The target was a ribbon-helix-helix domain-containing protein from the bacterial order Rhodospirillales; folds of this kind are best known from small DNA-binding proteins. The sequence may be one domain of a longer chain.

Target sequence: MTSLVSRNIYVNGRRTSMRLELEVWAALEEIGAREGMTTSTLCTFINKHPRRGSFTSVIRTFALLYYRELVTILEQNQRRDHAVAENLINRALTAIK

The binder was a nanobody, a single antibody domain that reaches its target mainly through three loops, CDR1, CDR2 and CDR3. Its residues were numbered sequentially along the chain.

Starting binder: QVQLQESGGGLVQAGGSLRLSCAASRSSNKIIAFNWYRQPPGMQRELVATIFNRGFIMYADSVKGRFTISRDRARNTVYLQMNSLKPEDTGVYYCNADEADPKSDDIEEYWGQGTQVTVSS

The two are predicted to dock like this:
């Protein structure tokens, strides 16, 4: 994978340095905006849950699971556009590069 | 300030089911999540389940597949459906809510008084 980006955030009021892919940082910021909280607040909340493995591993998993659940909600509402679904693999492969 | 009141606890045999309710005194646009915690006898309180304001759900590994958290927005009530109960699920269950500001790193927590769940073998 691409390079990791190091950023400082606050977790439970303590300054913490983390290295995450830029895409993961962007996902955390987007999730925070959707949920009405800062990235630091979101990380603080994720830290409340029991975890296996490193904190950064839990964060990456959380981001993936969040969007998977969002897709499930959208599919239950039957709003999925077939044209968008057809292009998803191509879009994801392009973003990796 | 949000007041939380749990109900639905009781005594049940192993393998049974209970549904806990948590009534919130009001809605708030700053509430980001509701949580269920439990405190087993002689142990520390542990997080069981979370439902975010927009519907994302997380569970502790020990309850996945057996417990379901849900929310009725019209009644300002959060539920915990507990199936396939085991003696180790015994404890005081607490409802908890988190308030956050999109421009602040501060979290305000509100706690209910707790409801006892006892699972006999």
């Amino acid at each position: 994978m691409t390079s990791l980006v190091s950023r400082n955030i606050y977790v439970n009021g303590r300054r913490t340095s983390m290295r995450l892919e830029l895409e993961v940082w962007a996902a955390l910021e987007e999730i925070g905006a959707r949920e009405g909280m800062t990235t630091s607040t979101l990380c603080t909340f994720i830290n409340k849950h029991p975890r296996r493995g490193s904190f950064t591993s839990v964060i990456r998993t959380f981001a993936l699971l969040y969007y998977r659940e969002l897709v499930t909600i959208l599919e239950q509402n039957q709003r999925r556009d077939h044209a968008v679904a057809e292009n998803l693999i191509n879009r994801a492969l392009t973003a990796i590069k | 300030q949000v007041q939380l009141q749990e109900s639905g606890g009781g005594l049940v045999q192993a393998g049974g089911s209970l549904r806990l309710s948590c009534a919130a005194s009001r809605s708030s646009n700053k509430i980001i999540a509701f949580n269920w915690y439990r405190q087993p006898p002689g142990m520390q309180r542990e997080l069981v389940a979370t439902i975010f304001n927009r519907g994302f759900i997380m569970y502790a590994d020990s309850v996945k597949g057996r417990f379901t958290i849900s929310r009725d927005r019209a009644r300002n009530t959060v539920y915990l459906q507990m199936n396939s109960l085991k003696p180790e699920d015994t404890g005081v269950y607490y409802c908890n809510a988190d308030e956050a500001d999109p421009k602040s790193d501060d979290i305000e927590e509100y706690w209910g008084q707790g409801t006892q769940v006892t699972v006999s073998s």

Every structure and every outcome described here was computed; nothing was measured at the bench.

The modelled site lay mostly on target helices, with nearby loops at its edges. Phe45, Phe62, Leu65 and Tyr66 gave it a greasy, aromatic character, while Arg34, Glu35, Lys48, Arg52 and Glu69 supplied charge. In the starting pose, binder CDR2 covered much of the aromatic surface, CDR1 sat near target Met37 and Phe45, and CDR3 ran along target Gly36, Thr38, Thr41 and Thr44. Binder Asp98 paired with target Lys48, and binder Asp61 with target Arg52.

The first mutant carried K103R, in CDR3. Lys103 made only a glancing contact with target Thr38. No predicted change followed, and the incumbent stayed. Arg103 touched Thr38 just as lightly. The mutation kept the positive charge at a spot with little to hold, which probably explains the flat result.

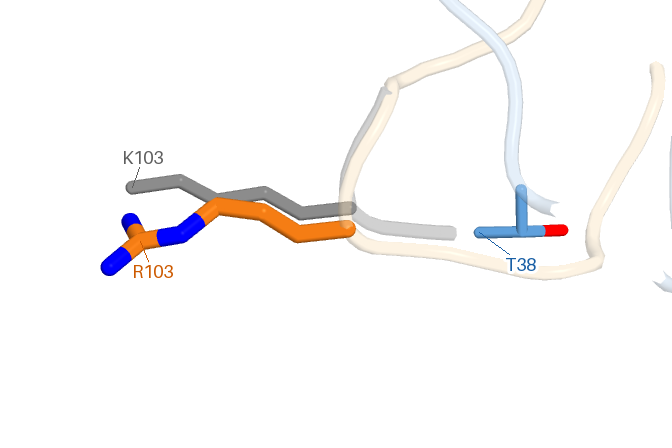
K103R in close-up, with the old side chain gray, the new one orange and target Thr38 blue. Throughout, dashed lines are the polar contacts of just the one model drawn; a bond that most other predictions lack is treated as absent in the text.

Next came I107V, also in CDR3, where Ile107 rested against target Thr41 and Thr44. The prediction put this mutant level with the incumbent, which was kept. Val107 leaned on target Phe45 instead, and the backbone of binder Arg54 gained a hydrogen bond to target Glu35. Both side chains are apolar and similar in size, so the swap was probably a mild one.

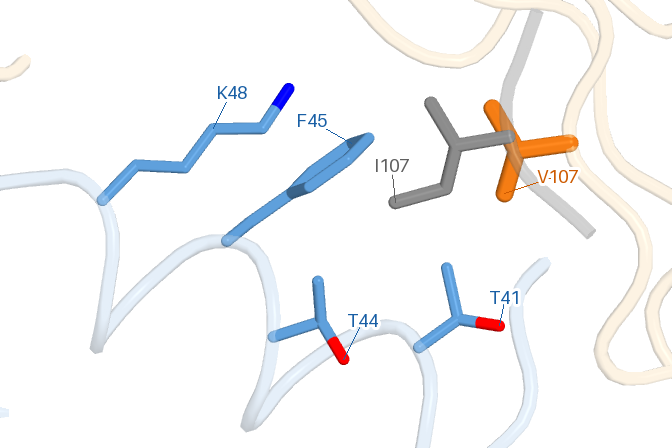
I107V in close-up, with target Thr41, Thr44, Phe45 and Lys48.

A33Q changed CDR1, where the small Ala33 lay against target Phe45. There was no clear predicted difference, so the incumbent stood. Gln33 still met Phe45, and the backbones of binder Asn53 and Arg54 each picked up a hydrogen bond to target Glu35. Gln is larger than Ala but polar, so any extra contact with the aromatic ring may have been offset by the cost of burying that polarity.

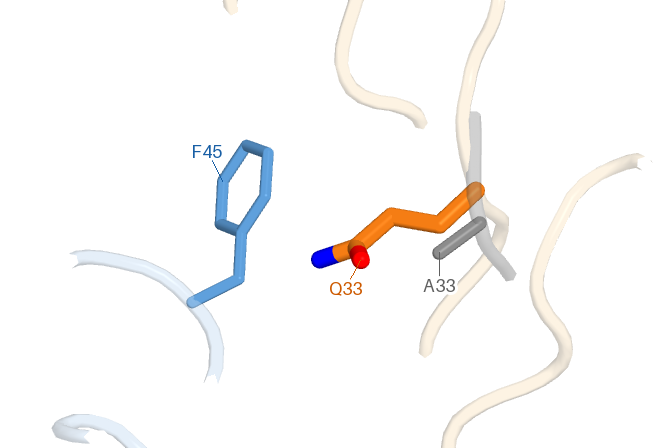
A33Q in close-up, with target Phe45.

The following mutant had F52H in CDR2. Phe52 sat among target Glu35, Met37, Phe45 and Phe62. This was a plain predicted loss, and the mutation was dropped. The model gave no dependable placement for the mutant, so its new contacts could not be read. His is smaller and more polar than Phe, likely a poorer match for that largely apolar pocket.

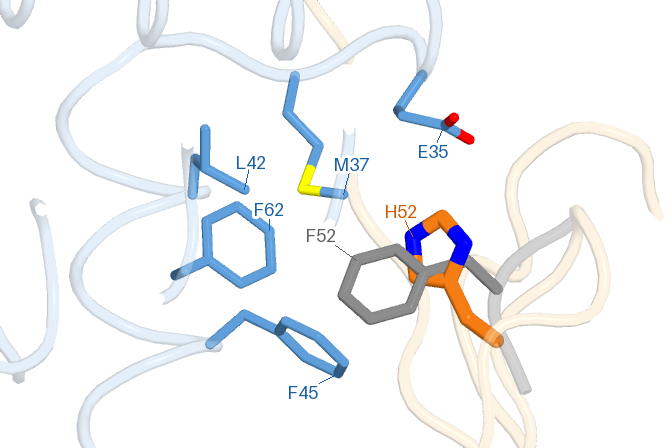
F52H in close-up, with target Glu35, Met37, Leu42, Phe45 and Phe62.

N35T was tried at the edge of CDR1, where Asn35 only grazed target Phe45. The mutant came out even with the incumbent, by prediction, and was not carried forward. Thr35 held no lasting contact with the target, though the backbone of binder Arg54 gained a hydrogen bond to Glu35. A position that contributed so little probably had little to lose.

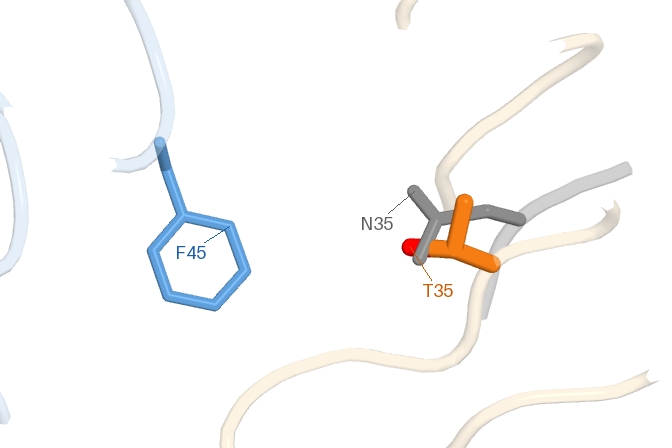
N35T in close-up, with target Phe45.

A33L returned to the CDR1 position facing target Phe45, again starting from Ala33. A large predicted gain resulted, and this mutant became the new incumbent. Leu33 stayed against Phe45; elsewhere binder Ile32 reached target Gly36, Phe52 reached Leu42, and the backbone of Asn53 bonded to Glu35. Leu adds bulk as Gln did, but without the polarity, which may be why it suited the aromatic ring better.

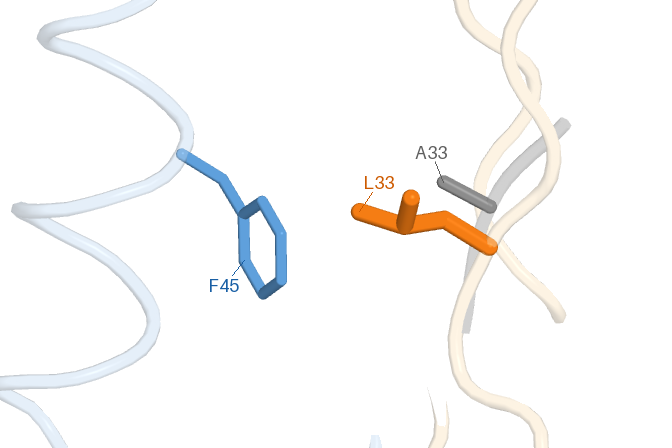
A33L in close-up, with target Phe45.

With Leu33 in place, K103R was tested a second time. Lys103 still had only a faint contact with target Thr38. The predicted standing did not move, and the incumbent remained. Arg103 made the same faint contact, consistent with a position where one positive side chain serves about as well as another.

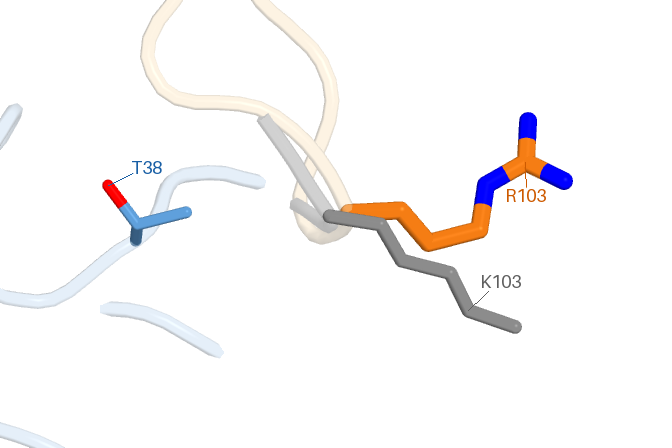
K103R in close-up on the Leu33 background, with target Thr38.

S104T altered the neighboring CDR3 residue. Ser104 lightly touched target Thr38 and Thr41. The mutant took a plain predicted loss and was set aside. Thr104 kept no steady hold on the target, and binder Pro102 lost its contact with Gly36, even as Asp105 moved against Thr38 and formed a hydrogen bond to Thr41. The extra methyl group of Thr may have been too much for this snug stretch of loop.

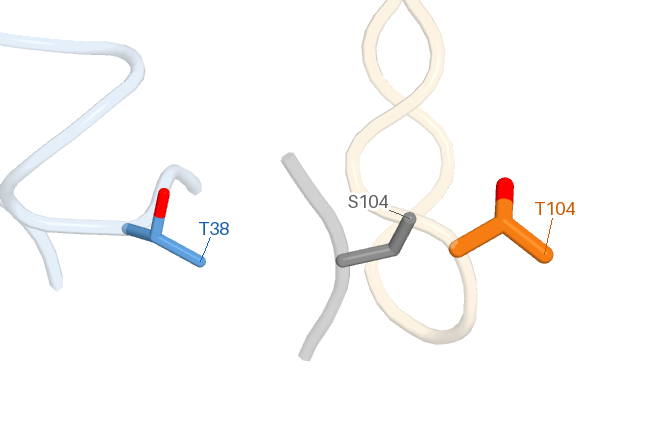
S104T in close-up, with target Thr38.

In CDR2, F56G removed an entire aromatic side chain. Phe56 had been nestled among target Phe62, Leu65, Tyr66 and Glu69. The predicted loss was large, and the incumbent was retained. No trustworthy pose came back for the mutant. Gly has no side chain with which to cover that greasy surface, which is the likeliest reason.

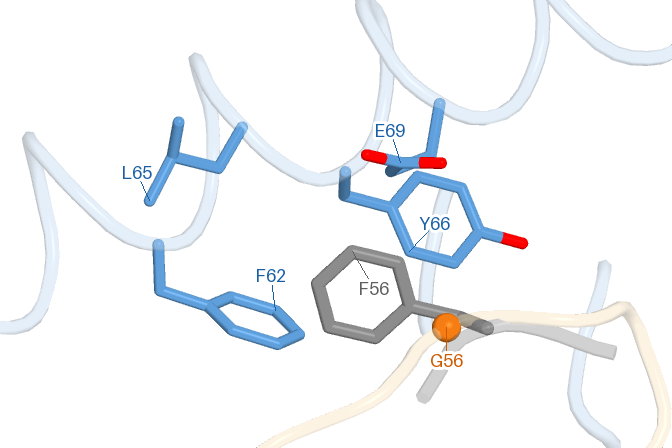
F56G in close-up, with target Phe62, Leu65, Tyr66 and Glu69.

R54L tested another CDR2 position. The Arg54 side chain hydrogen-bonded to the backbone of target Arg34 and lay along Glu35, its backbone also bonded to Glu35, and its positive charge sat close to that of Arg34. Predicted binding was about unchanged, and the incumbent held its place. Leu54 rested on both Arg34 and Glu35 and kept the backbone bond. Losing a side-chain hydrogen bond may have been balanced by removing the like charge beside Arg34.

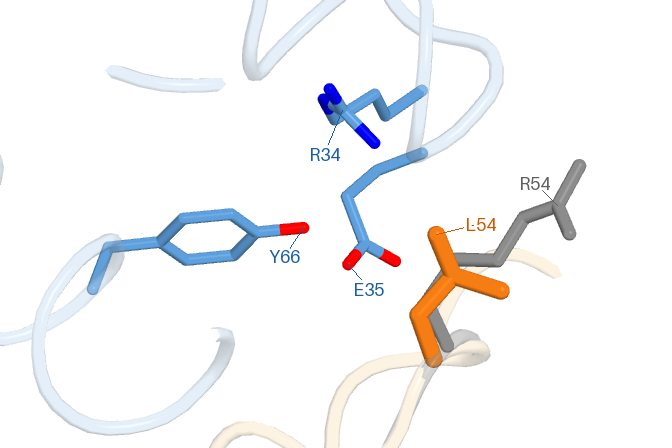
R54L in close-up, with target Arg34, Glu35 and Tyr66.

R54D then put a negative charge at the same position, replacing the same Arg54 contacts with target Arg34 and Glu35. It brought a large predicted loss and went no further. The model offered no reliable pose. Asp is short and shares its charge with Glu35, so repulsion there is a plausible cause, even with Arg34 nearby.

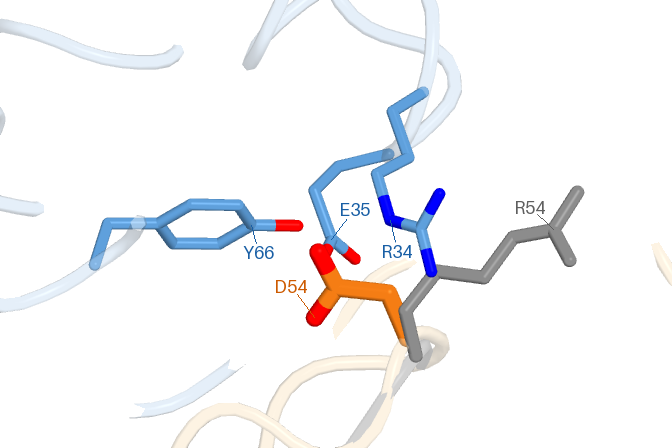
R54D in close-up, the variant laid onto the earlier design's pose, with target Arg34, Glu35 and Tyr66.

T50K, in CDR2, replaced a residue that hydrogen-bonded to target His49. The mutant fell behind the incumbent, a plain predicted loss, and was discarded. Lys50 bonded to the backbone of target Phe45 instead, while binder Leu47 lost its contacts with Lys48 and His49. The long, positively charged side chain was probably awkward so close to Lys48.

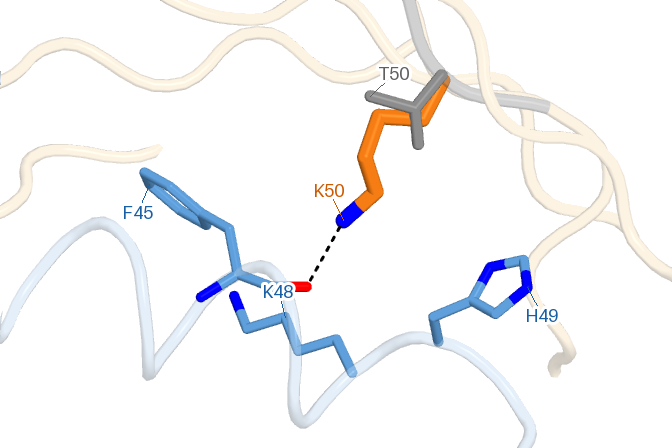
T50K in close-up, with target Phe45, Lys48 and His49.

M58E placed an acid at the end of CDR2, where Met58 had lain against target His49 and Phe62. A large predicted loss ruled it out, and the incumbent carried on. No settled pose was available to show where Glu58 went. Burying a charge where an apolar side chain had met Phe62 was probably costly.

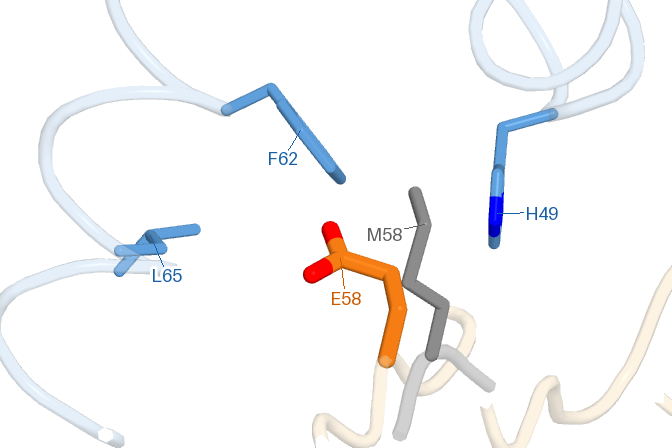
M58E in close-up, with target His49, Phe62 and Leu65.

I107V was repeated on the Leu33 background, in which Ile107 touched target Thr41 and Phe45. The model saw no meaningful difference, and the incumbent was unchanged. Val107 kept Phe45 but not Thr41, and the side-chain hydrogen bond from binder Arg54 to the backbone of Arg34 disappeared. As before, the exchange of one apolar side chain for a slightly smaller one seemed to be tolerated.

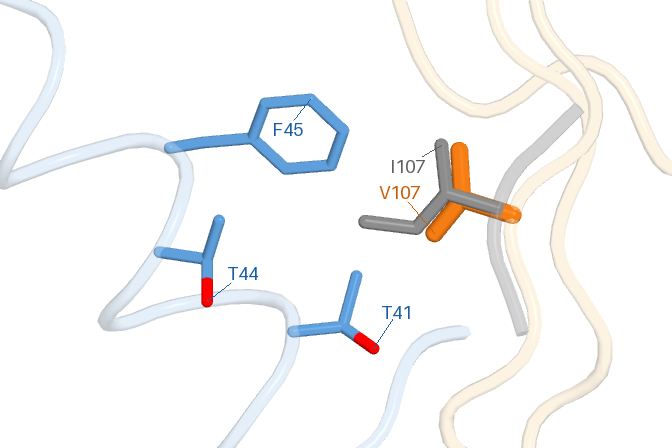
I107V in close-up on the Leu33 background, with target Thr41, Thr44 and Phe45.

D105Y changed a CDR3 residue whose Asp side chain hydrogen-bonded to target Thr38. The result was a large predicted loss, so Asp105 stayed. The mutant had no pose firm enough to interpret. Tyr is far bulkier than Asp and carries no charge, so it probably could not fill the same role in the space available.

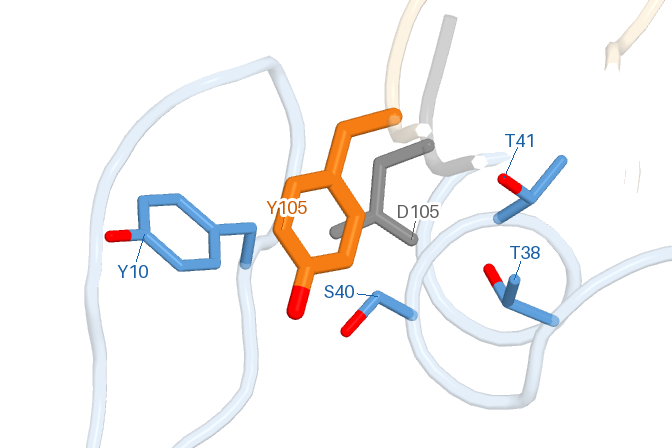
D105Y in close-up, with target Tyr10, Thr38, Ser40 and Thr41.

I32V trimmed a CDR1 side chain that touched target Gly36, Met37 and Phe45. A large predicted gain followed, and this mutant replaced the incumbent. Val32 kept Met37 and Phe45 but let go of Gly36, while binder Asp61 formed a salt bridge with target Arg52. Val is smaller yet still apolar, which may have eased the fit, but these contacts do not fully explain so large a gain.

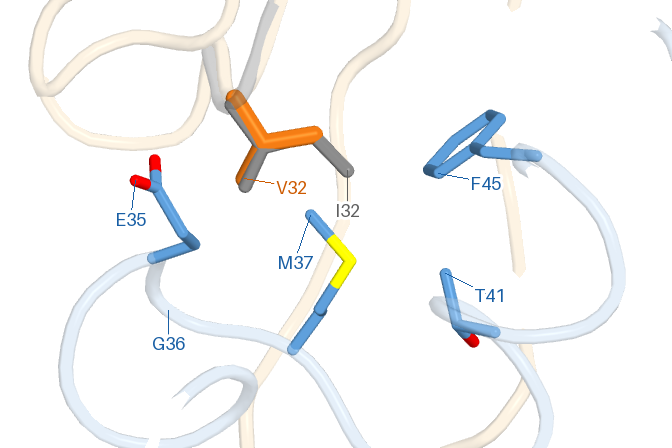
I32V in close-up, with target Glu35, Gly36, Met37, Thr41 and Phe45.

That mutant was the overall best. It carried A33L and I32V together, and it was predicted to be far better than the starting binder.

Final binder: QVQLQESGGGLVQAGGSLRLSCAASRSSNKIVLFNWYRQPPGMQRELVATIFNRGFIMYADSVKGRFTISRDRARNTVYLQMNSLKPEDTGVYYCNADEADPKSDDIEEYWGQGTQVTVSS

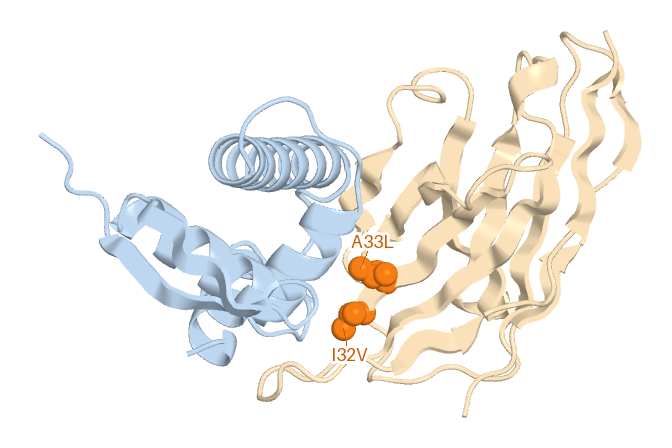
The whole final complex, with the target pale blue, the binder pale orange, and the side chains that differ from the start shown as orange spheres.

Taken together, the predictions favored a binder that met this target with a greasy center and well-placed polar contacts around it. In CDR1, position 33 favored an apolar side chain with some bulk against Phe45: Leu was preferred, while Ala and Gln ranked about level. Position 32 favored Val over Ile, for reasons the contacts left partly open. In CDR2, Phe52 and Phe56 appeared to carry much of the interface, and Met58 was better left apolar than made acidic. Position 54 accepted Arg or Leu beside Glu35, but not Asp. Thr50 was preferred to Lys near His49 and Lys48.

In CDR3, Asp105 and Ser104 were best kept, whereas position 107 took Ile or Val and position 103 took Lys or Arg with little consequence. Binder Asp98 and Glu109 both paired with target Lys48 in the final model, and Asp61 with Arg52; none of these was mutated, so their importance was only inferred. The changes to avoid were acids set beside Glu35 or against Phe62, the loss of aromatic side chains from CDR2, and added bulk at positions 104 and 105.